# Substitutions in a minibinder against a Pedobacter DUF2004 protein

The target is a DUF2004 domain-containing protein from Pedobacter, possibly represented here by a single domain. Its site spans helices, strands and loops, and is rich in aspartate and glutamate. The binder is a helical protein of 93 residues.

Target sequence: MAILKLEYQQDDYESLQEGELSAKEFLNEVLFSGSYEDISPEDEVIDILLGYHGSDGTIPEISDLELEEAEYEEDDETGKARLSYLLAYSSACAGSNSEELISELVNFKIDQESSKVVFTFIDLNTRSTVDEF

Starting binder: HRSARRERRRFRRLLQQLQRRFRRQLRRQRRYRRRGGNVREELREILREFQEMIRTLRELMREYPDHKRSLREFLKFLKKERRDLEEYLESLQ

The two are predicted to dock like this:
């Protein structure tokens, strides 16, 4: 299980509370904004997702990360977000590329005290149902 | 009030799209440089993308003059990355 805390803008939070922004629009601003010259929130998400897909001498790459859906429970300020992305493996040794479209469901909650959205990634590698056969 | 917030958000979305596009090209560049081999044509494609993004950014600066100063810093960074890639491509000759 991985946890990522990303800052939100107060203006966007107020718009979310007033109904001017949907949860999807609000999370888009959180996930995909940020400085062009620094490590972006999107890069931090990609780093976490890559941690679930690393393997033997191949170098995974994630592209086309998108927020597909978001559900939000206003009363406790929690919700779920569906992320999609392309996972590609390339290796100079193997000389081949493969791509797979992956969809992940992540939980989030808004922490007003820190002005951050706390994302909890479902642990993709702690449950090996196939391996437990 | 809400109209003003909506207009500010509209500008931020356009800028976000351009910044995301730029970050995507930087990732592609890093991938091709790490891969090695003959990647000259792929890197030239990225160079063309940088030029297009510069053009788009200048249009955005014209449409939103109140944000011109902040966009100028992004323009400088984008031009620097274009220049660095041009130099790298020349070194491969």
């Amino acid at each position: 299980m991985a946890i990522l805390k990303l800052e939100y803008q107060q203006d966007d939070y107020e718009s979310l509370q007033e109904g001017e922004l949907s949860a999807k629009e609000f999370l888009n601003e959180v996930l995909f904004s940020g400085s062009y010259e620094d490590i972006s929130p999107e890069d931090e998400v990609i780093d976490i997702l890559l941690g679930y897909h690393g393997s033997d001498g191949t170098i995974p790459e994630i592209s086309d990360l998108e927020l597909e859906e978001a559900e939000y429970e206003e009363d406790d300020e929690t919700g779920k977000a569906r992320l999609s992305y392309l996972l590609a493996y390339s290796s100079a040794c193997a000389g081949s590329n493969s791509e797979e479209l992956i969809s992940e469901l992540v939980n989030f909650k808004i922490d007003q005290e820190s002005s951050k959205v706390v994302f909890t990634f479902i642990d993709l590698n702690t449950r090996s149902t196939v391996d437990e056969f | 009030h809400r109209s003003a917030r909506r207009e500010r958000r509209r500008f931020r979305r356009l800028l976000q799209q351009l910044q995301r596009r730029f970050r995507r090209q930087l990732r592609r560049q890093r991938r091709y440089r790490r891969r090695g081999g003959n990647v000259r044509e792929e890197l030239r494609e990225i160079l063309r993308e940088f030029q297009e993004m510069i053009r788009t950014l200048r249009e955005l600066m014209r449409e939103y003059p109140d944000h011109k100063r902040s966009l100028r810093e992004f323009l400088k960074f984008l031009k620097k990355e274009r220049r660095d890639l041009e130099e790298y491509l020349e070194s491969l000759q």

All structures and outcomes described here are computational predictions, not measurements. The starting design has no reliably predicted binding mode. Each variant is built from, and compared with, the best design so far, and every substitution is in the binder.

## Q16N, Q19M and F74Y

With Q16N, Q19M and F74Y introduced, predicted affinity rises sharply. A defined complex emerges around a target loop. From binder helix 1, Asn16 rests against the loop's Ser33 and Met19 against its Tyr36, while Tyr74 in helix 3 meets Ser35 and Tyr36. These uncharged side chains plausibly suit an uncharged stretch of the target, although their contributions cannot be separated. All three are carried forward.

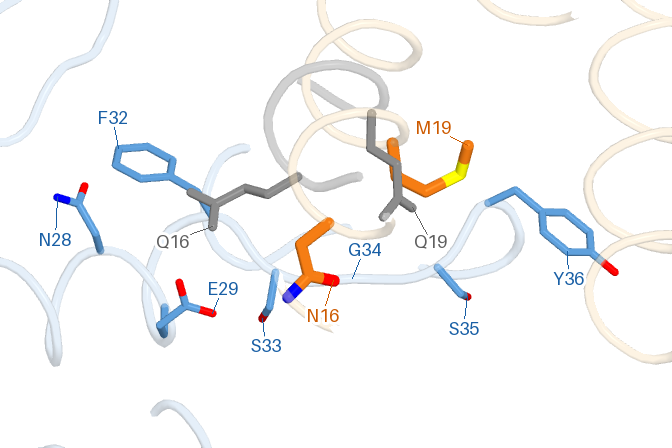
Q16N and Q19M near target Ser33, Gly34 and Tyr36, with old side chains gray, new ones orange and target residues blue. Here and below, any dashes link polar atoms that lie close in one sampled model; a bond that most other predictions lack is treated as absent in the text.

## R35Y, E73R and E81K

With R35Y, E73R and E81K, modelled binding improves greatly. Positions 35 and 81 previously made no stable contact; now Tyr35 lies against target Ile59 and Lys81 forms a salt bridge with target Asp38. Where Glu73 only grazed target Tyr36, Arg73 packs against it and forms a hydrogen bond. Replacing two helix 3 acids with bases probably suits the negative surface. Binder Met19 also shifts to target Gly34, whose backbone gains a hydrogen bond with Asn16. The substitutions are kept.

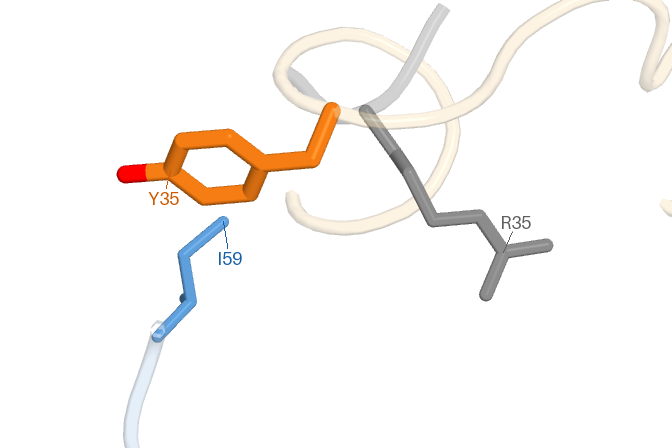
R35Y beside target Ile59, with the old binder superimposed on the new pose.

## R23F, G37T, L60I and M61I

The calculation for R23F, G37T, L60I and M61I gives tighter binding. Arg23 paired with target Asp43 and hydrogen-bonded to the loop backbone, whereas Phe23 packs against target Ser35 and Ser40. Binder Arg27 gains a salt bridge with Glu42, and Arg31 gains backbone hydrogen bonds to Ile59 and Pro60, perhaps outweighing the losses. Positions 37, 60 and 61 make no lasting target contact, but indirect effects remain possible. This becomes the best design so far.

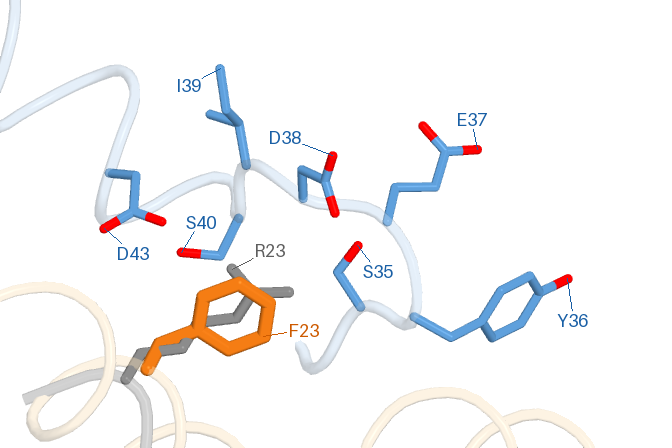
R23F beside target Ser35, Ser40 and Asp43.

## R6Y, N16R, Y35K and K81P

With R6Y, N16R, Y35K and K81P introduced, predicted affinity falls steeply, and no reliable complex is found. The substitutions remove the side chains that paired with target Glu20 and Asp38, replace the compact Asn16 beside Gly34, and put a charge where Tyr35 met hydrophobic Ile59. Proline may also distort helix 3. The variant is discarded.

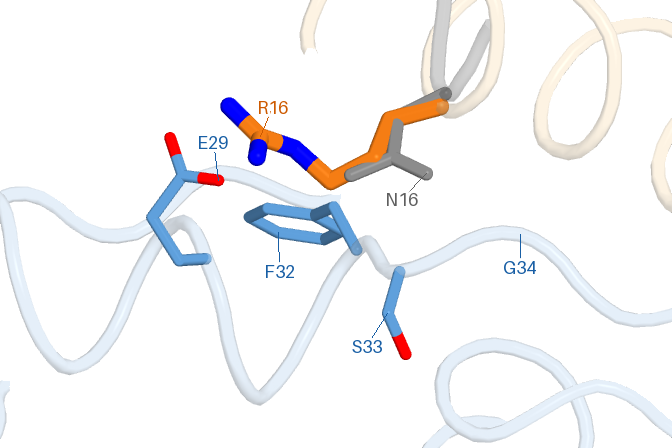
N16R near target Ser33 and Gly34, with the variant superimposed on the earlier pose.

## R8N, M19K, R73K and F77Y

With R8N, M19K, R73K and F77Y, modelled binding weakens greatly, leaving the binder's placement uncertain. Arg8 had paired with target Asp11, while Met19, Arg73 and Phe77 lined the target loop from Gly34 to Asp38. Lysine lacks arginine's flat guanidinium group and may sit less well on Tyr36. None of the changes is kept.

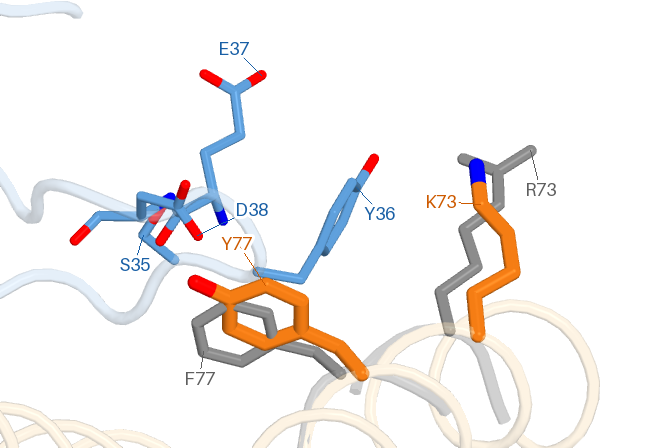
F77Y and R73K near target Tyr36, Glu37 and Asp38, with the variant superimposed on the earlier pose.

## R5S, R9Y, R20L and F23L

The prediction for R5S, R9Y, R20L and F23L is far weaker binding, without a dependable pose. On the target, Arg5 had paired with Glu14, Glu18 and Glu20, Arg9 with Asp12, and Arg20 with Glu42 and Glu66. Neutralizing all three is a likely cause, although the smaller side chain at 23 may contribute. The variant is set aside.

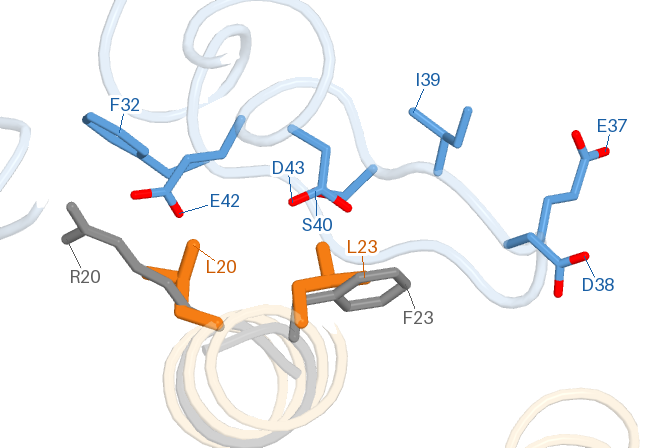
F23L and R20L near target Phe32, Ser40 and Glu42, with the variant superimposed on the earlier pose.

## E7R, R8N and S70D

With E7R, R8N and S70D introduced, computed affinity falls, although the complex persists. Asn8 loses Arg8's salt bridge with target Asp11, and binder Arg5 stops packing there. Positions 7 and 70 make no stable target contact before or after. Added positive charge at 7 thus seems not to compensate for a lost ion pair, though Asp70 may also matter. The variant is dropped.

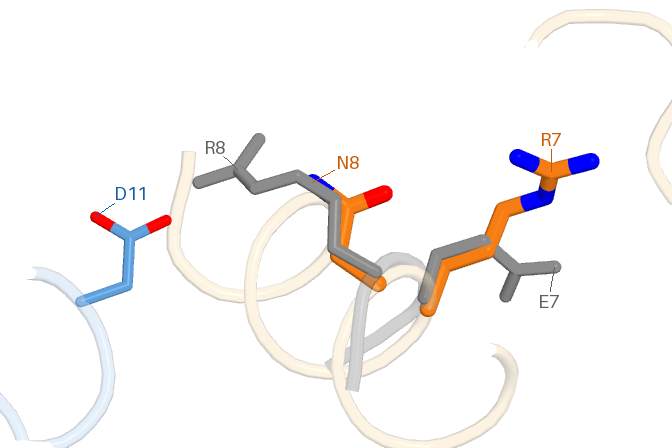
R8N and E7R near target Asp11.

## R2L, R8E and F77Y

With R2L, R8E and F77Y, predicted binding weakens sharply and no clear pose remains. Arg2 had only brushed target Glu20, but Glu8 puts a negative charge where arginine paired with target Asp11. Tyr77 adds a hydroxyl to a ring that lay against target Tyr36, Glu37 and Asp38. Repulsion or crowding could be responsible, and the changes are discarded.

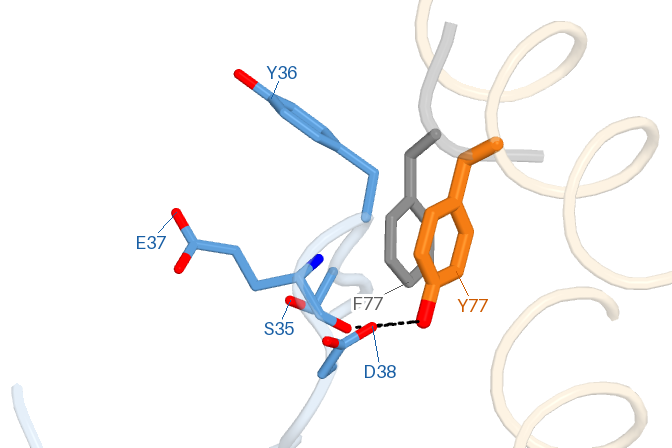
F77Y beside target Tyr36, Glu37 and Asp38.

## R9L, Y64F, R73K and F77Y

Modelling R9L, Y64F, R73K and F77Y gives much weaker binding and no trustworthy complex. Leucine cannot reproduce Arg9's salt bridge with target Asp12 or its hydrogen bond to Ser15. Binder Tyr64 made no lasting target contact. F77Y again accompanies a lost pose, but other interface changes obscure its role. The variant is not retained.

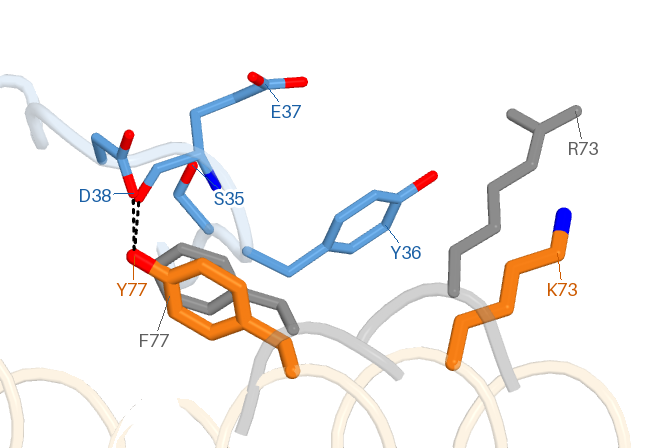
F77Y and R73K beside the target loop from Ser35 to Asp38.

## R12Y, R31I and F77H

With R12Y, R31I and F77H introduced, expected affinity drops markedly, and the pose is unresolved. Arg12 had paired with target Asp12. Arg31 had paired with target Glu61 and hydrogen-bonded to Ser90 and the nearby backbone, which isoleucine's side chain cannot do. Histidine also makes position 77 smaller and more polar. The best design so far stands.

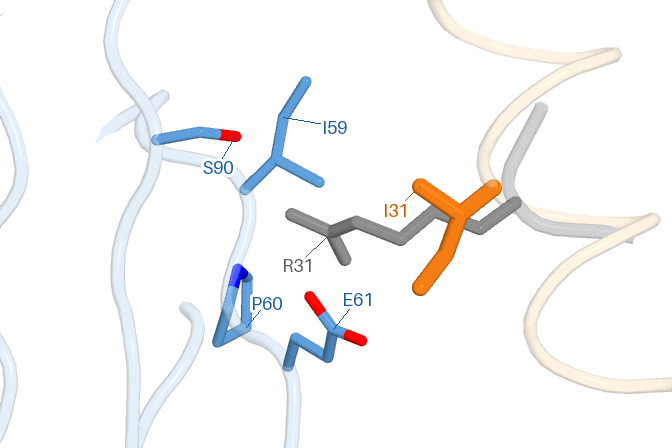
R31I near target Ile59, Pro60, Glu61 and Ser90, with the variant superimposed on the earlier pose.

## R9L, R31H and F77L

With R9L, R31H and F77L, computed binding weakens greatly, again without a reliable pose. Short and mostly neutral, histidine probably cannot replace Arg31 at target Glu61. The leucines remove the charge facing target Asp12 and an aromatic ring beside target Tyr36. These substitutions are also dropped.

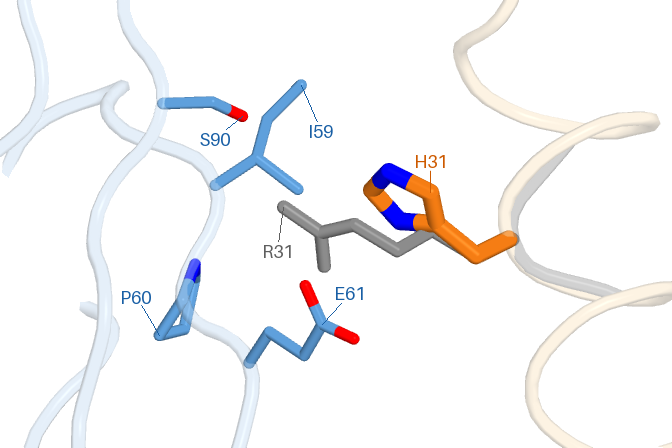
R31H near target Glu61 and Ser90, with the variant superimposed on the earlier pose.

## N16E, Y74F and K81R

The prediction for N16E, Y74F and K81R is far weaker binding, with no settled placement. Glu16 brings negative charge toward an acidic target and lacks the amide with which Asn16 could donate a hydrogen bond to target Gly34. Phe74 removes a hydroxyl near target Ser35 and Tyr36, while Arg81 preserves the charge facing Asp38. The variant is discarded.

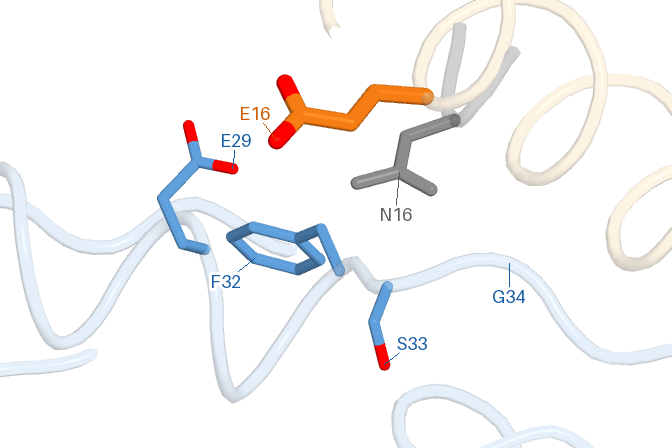
N16E near target Glu29, Ser33 and Gly34, with the variant superimposed on the earlier pose.

## R13W, M19F and Y74K

With R13W, M19F and Y74K introduced, modelled affinity falls sharply. Trp13 loses the salt bridge with target Glu29, and Phe19 and Lys74 only skim the loop their predecessors packed against. Binder Arg73 also releases target Tyr36, and Arg6 loses Glu20. The loop appears to need a close fit that bulk or charge alone does not supply. Nothing is carried forward.

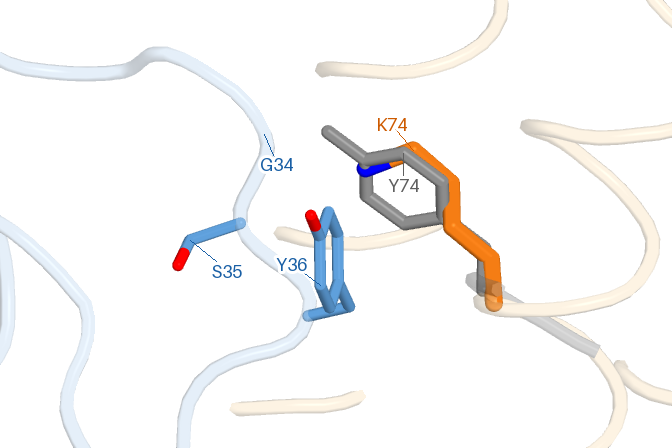
Y74K beside target Gly34, Ser35 and Tyr36.

## R6H, R30W and R73S

With R6H, R30W and R73S, predicted binding weakens greatly. His6 merely grazes target Glu20, formerly a salt-bridge partner, and Ser73 no longer reaches target Tyr36, probably because both are too short. Trp30 loses Arg30's marginal contact with target Asp38 and Asp43, and neighboring Arg31 loses its hydrogen bonds to the target backbone. The variant is set aside.

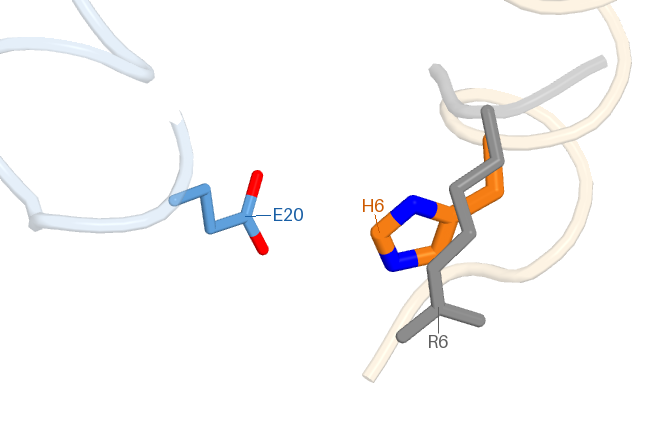
R6H beside target Glu20.

## R9K, F23Y and K81R

The calculation for R9K, F23Y and K81R gives much weaker binding. Tyr23 keeps its packing and adds a hydrogen bond to the backbone of target Glu37, and Arg81 still pairs with Asp38. However, Lys9 loses target Asp12 and Ser15, while binder Arg5 and Arg6 lose salt bridges with Glu14 and Glu20, respectively. This suggests that position 9 needs arginine's shape as well as its charge. The variant is not kept.

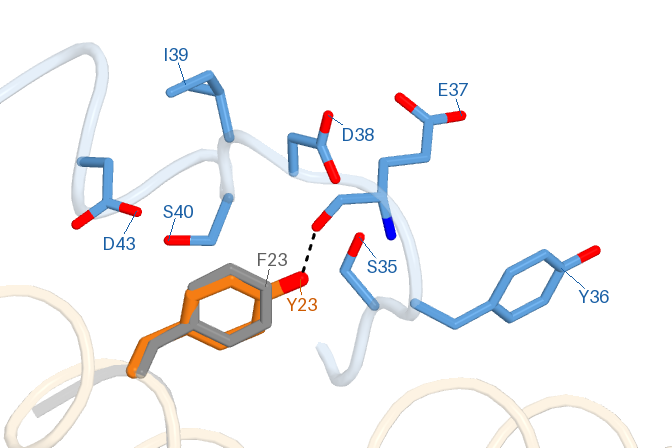
F23Y beside target Ser35, Glu37 and Ser40.

## R8A, F23M, R30M and Y74K

With R8A, F23M, R30M and Y74K introduced, predicted affinity drops steeply, and no dependable complex forms. Ala8 cannot pair with target Asp11, and Met30 removes a peripheral charge. Positions 23 and 74 both lose rings that met target Ser35, which may loosen the hold on the loop. The variant is discarded.

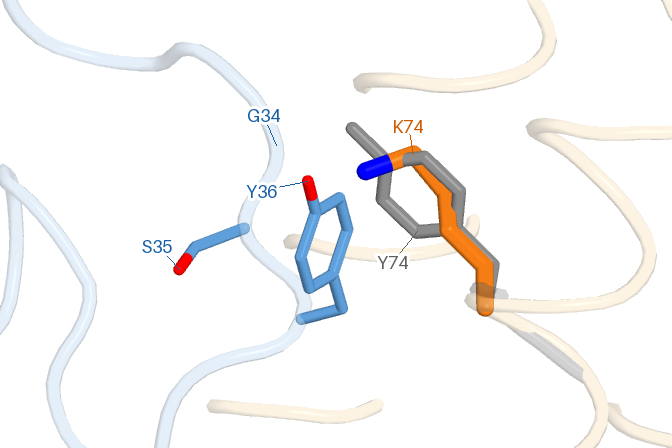
Y74K near target Gly34, Ser35 and Tyr36, with the variant superimposed on the earlier pose.

## The best design and the target's preferences

The best design overall is the third variant, carrying Q16N, Q19M, R23F, R35Y, G37T, L60I, M61I, E73R, F74Y and E81K. It has a confidently modelled interface and is predicted to bind far better than the starting design.

Final binder: HRSARRERRRFRRLLNQLMRRFFRQLRRQRRYRRYGTNVREELREILREFQEMIRTLREIIREYPDHKRSLRRYLKFLKKKRRDLEEYLESLQ

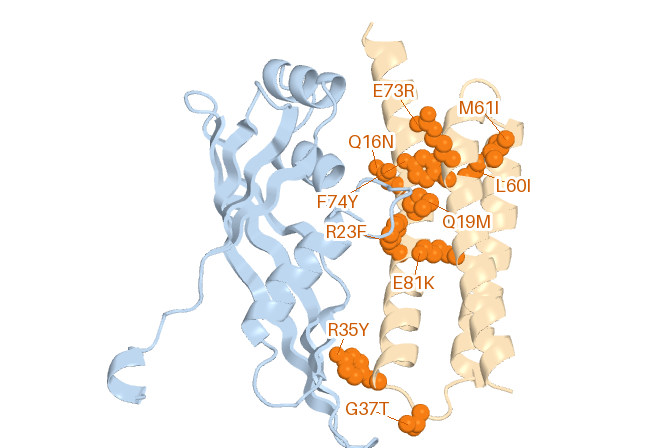
The final complex, with the target pale blue, the binder pale orange and side chains that differ from the start as orange spheres.

Because substitutions always come in groups, preferences at single positions remain inferences. The predictions favor arginines along binder helix 1, at positions 5, 6, 8, 9, 12, 13, 20, 27 and 31, each facing target carboxylates. At that helix's far end, Tyr35 supplies a ring for target Ile59.

Around the target loop from Ser33 to Ser40, they favor a close fit from both helices: a small amide at binder position 16, flexible methionine at 19, phenylalanine at 23 and 77, and tyrosine at 74. Arginine at 73 engages target Tyr36, and a positive side chain at 81 meets Asp38.

The predictions disfavor neutralizing the paired arginines, assuming that lysine can replace them, placing acids against this acidic surface, and introducing proline into helix 3. They also caution against altering the rings that meet the loop, particularly Phe77, since every variant that replaces it loses a reliable pose.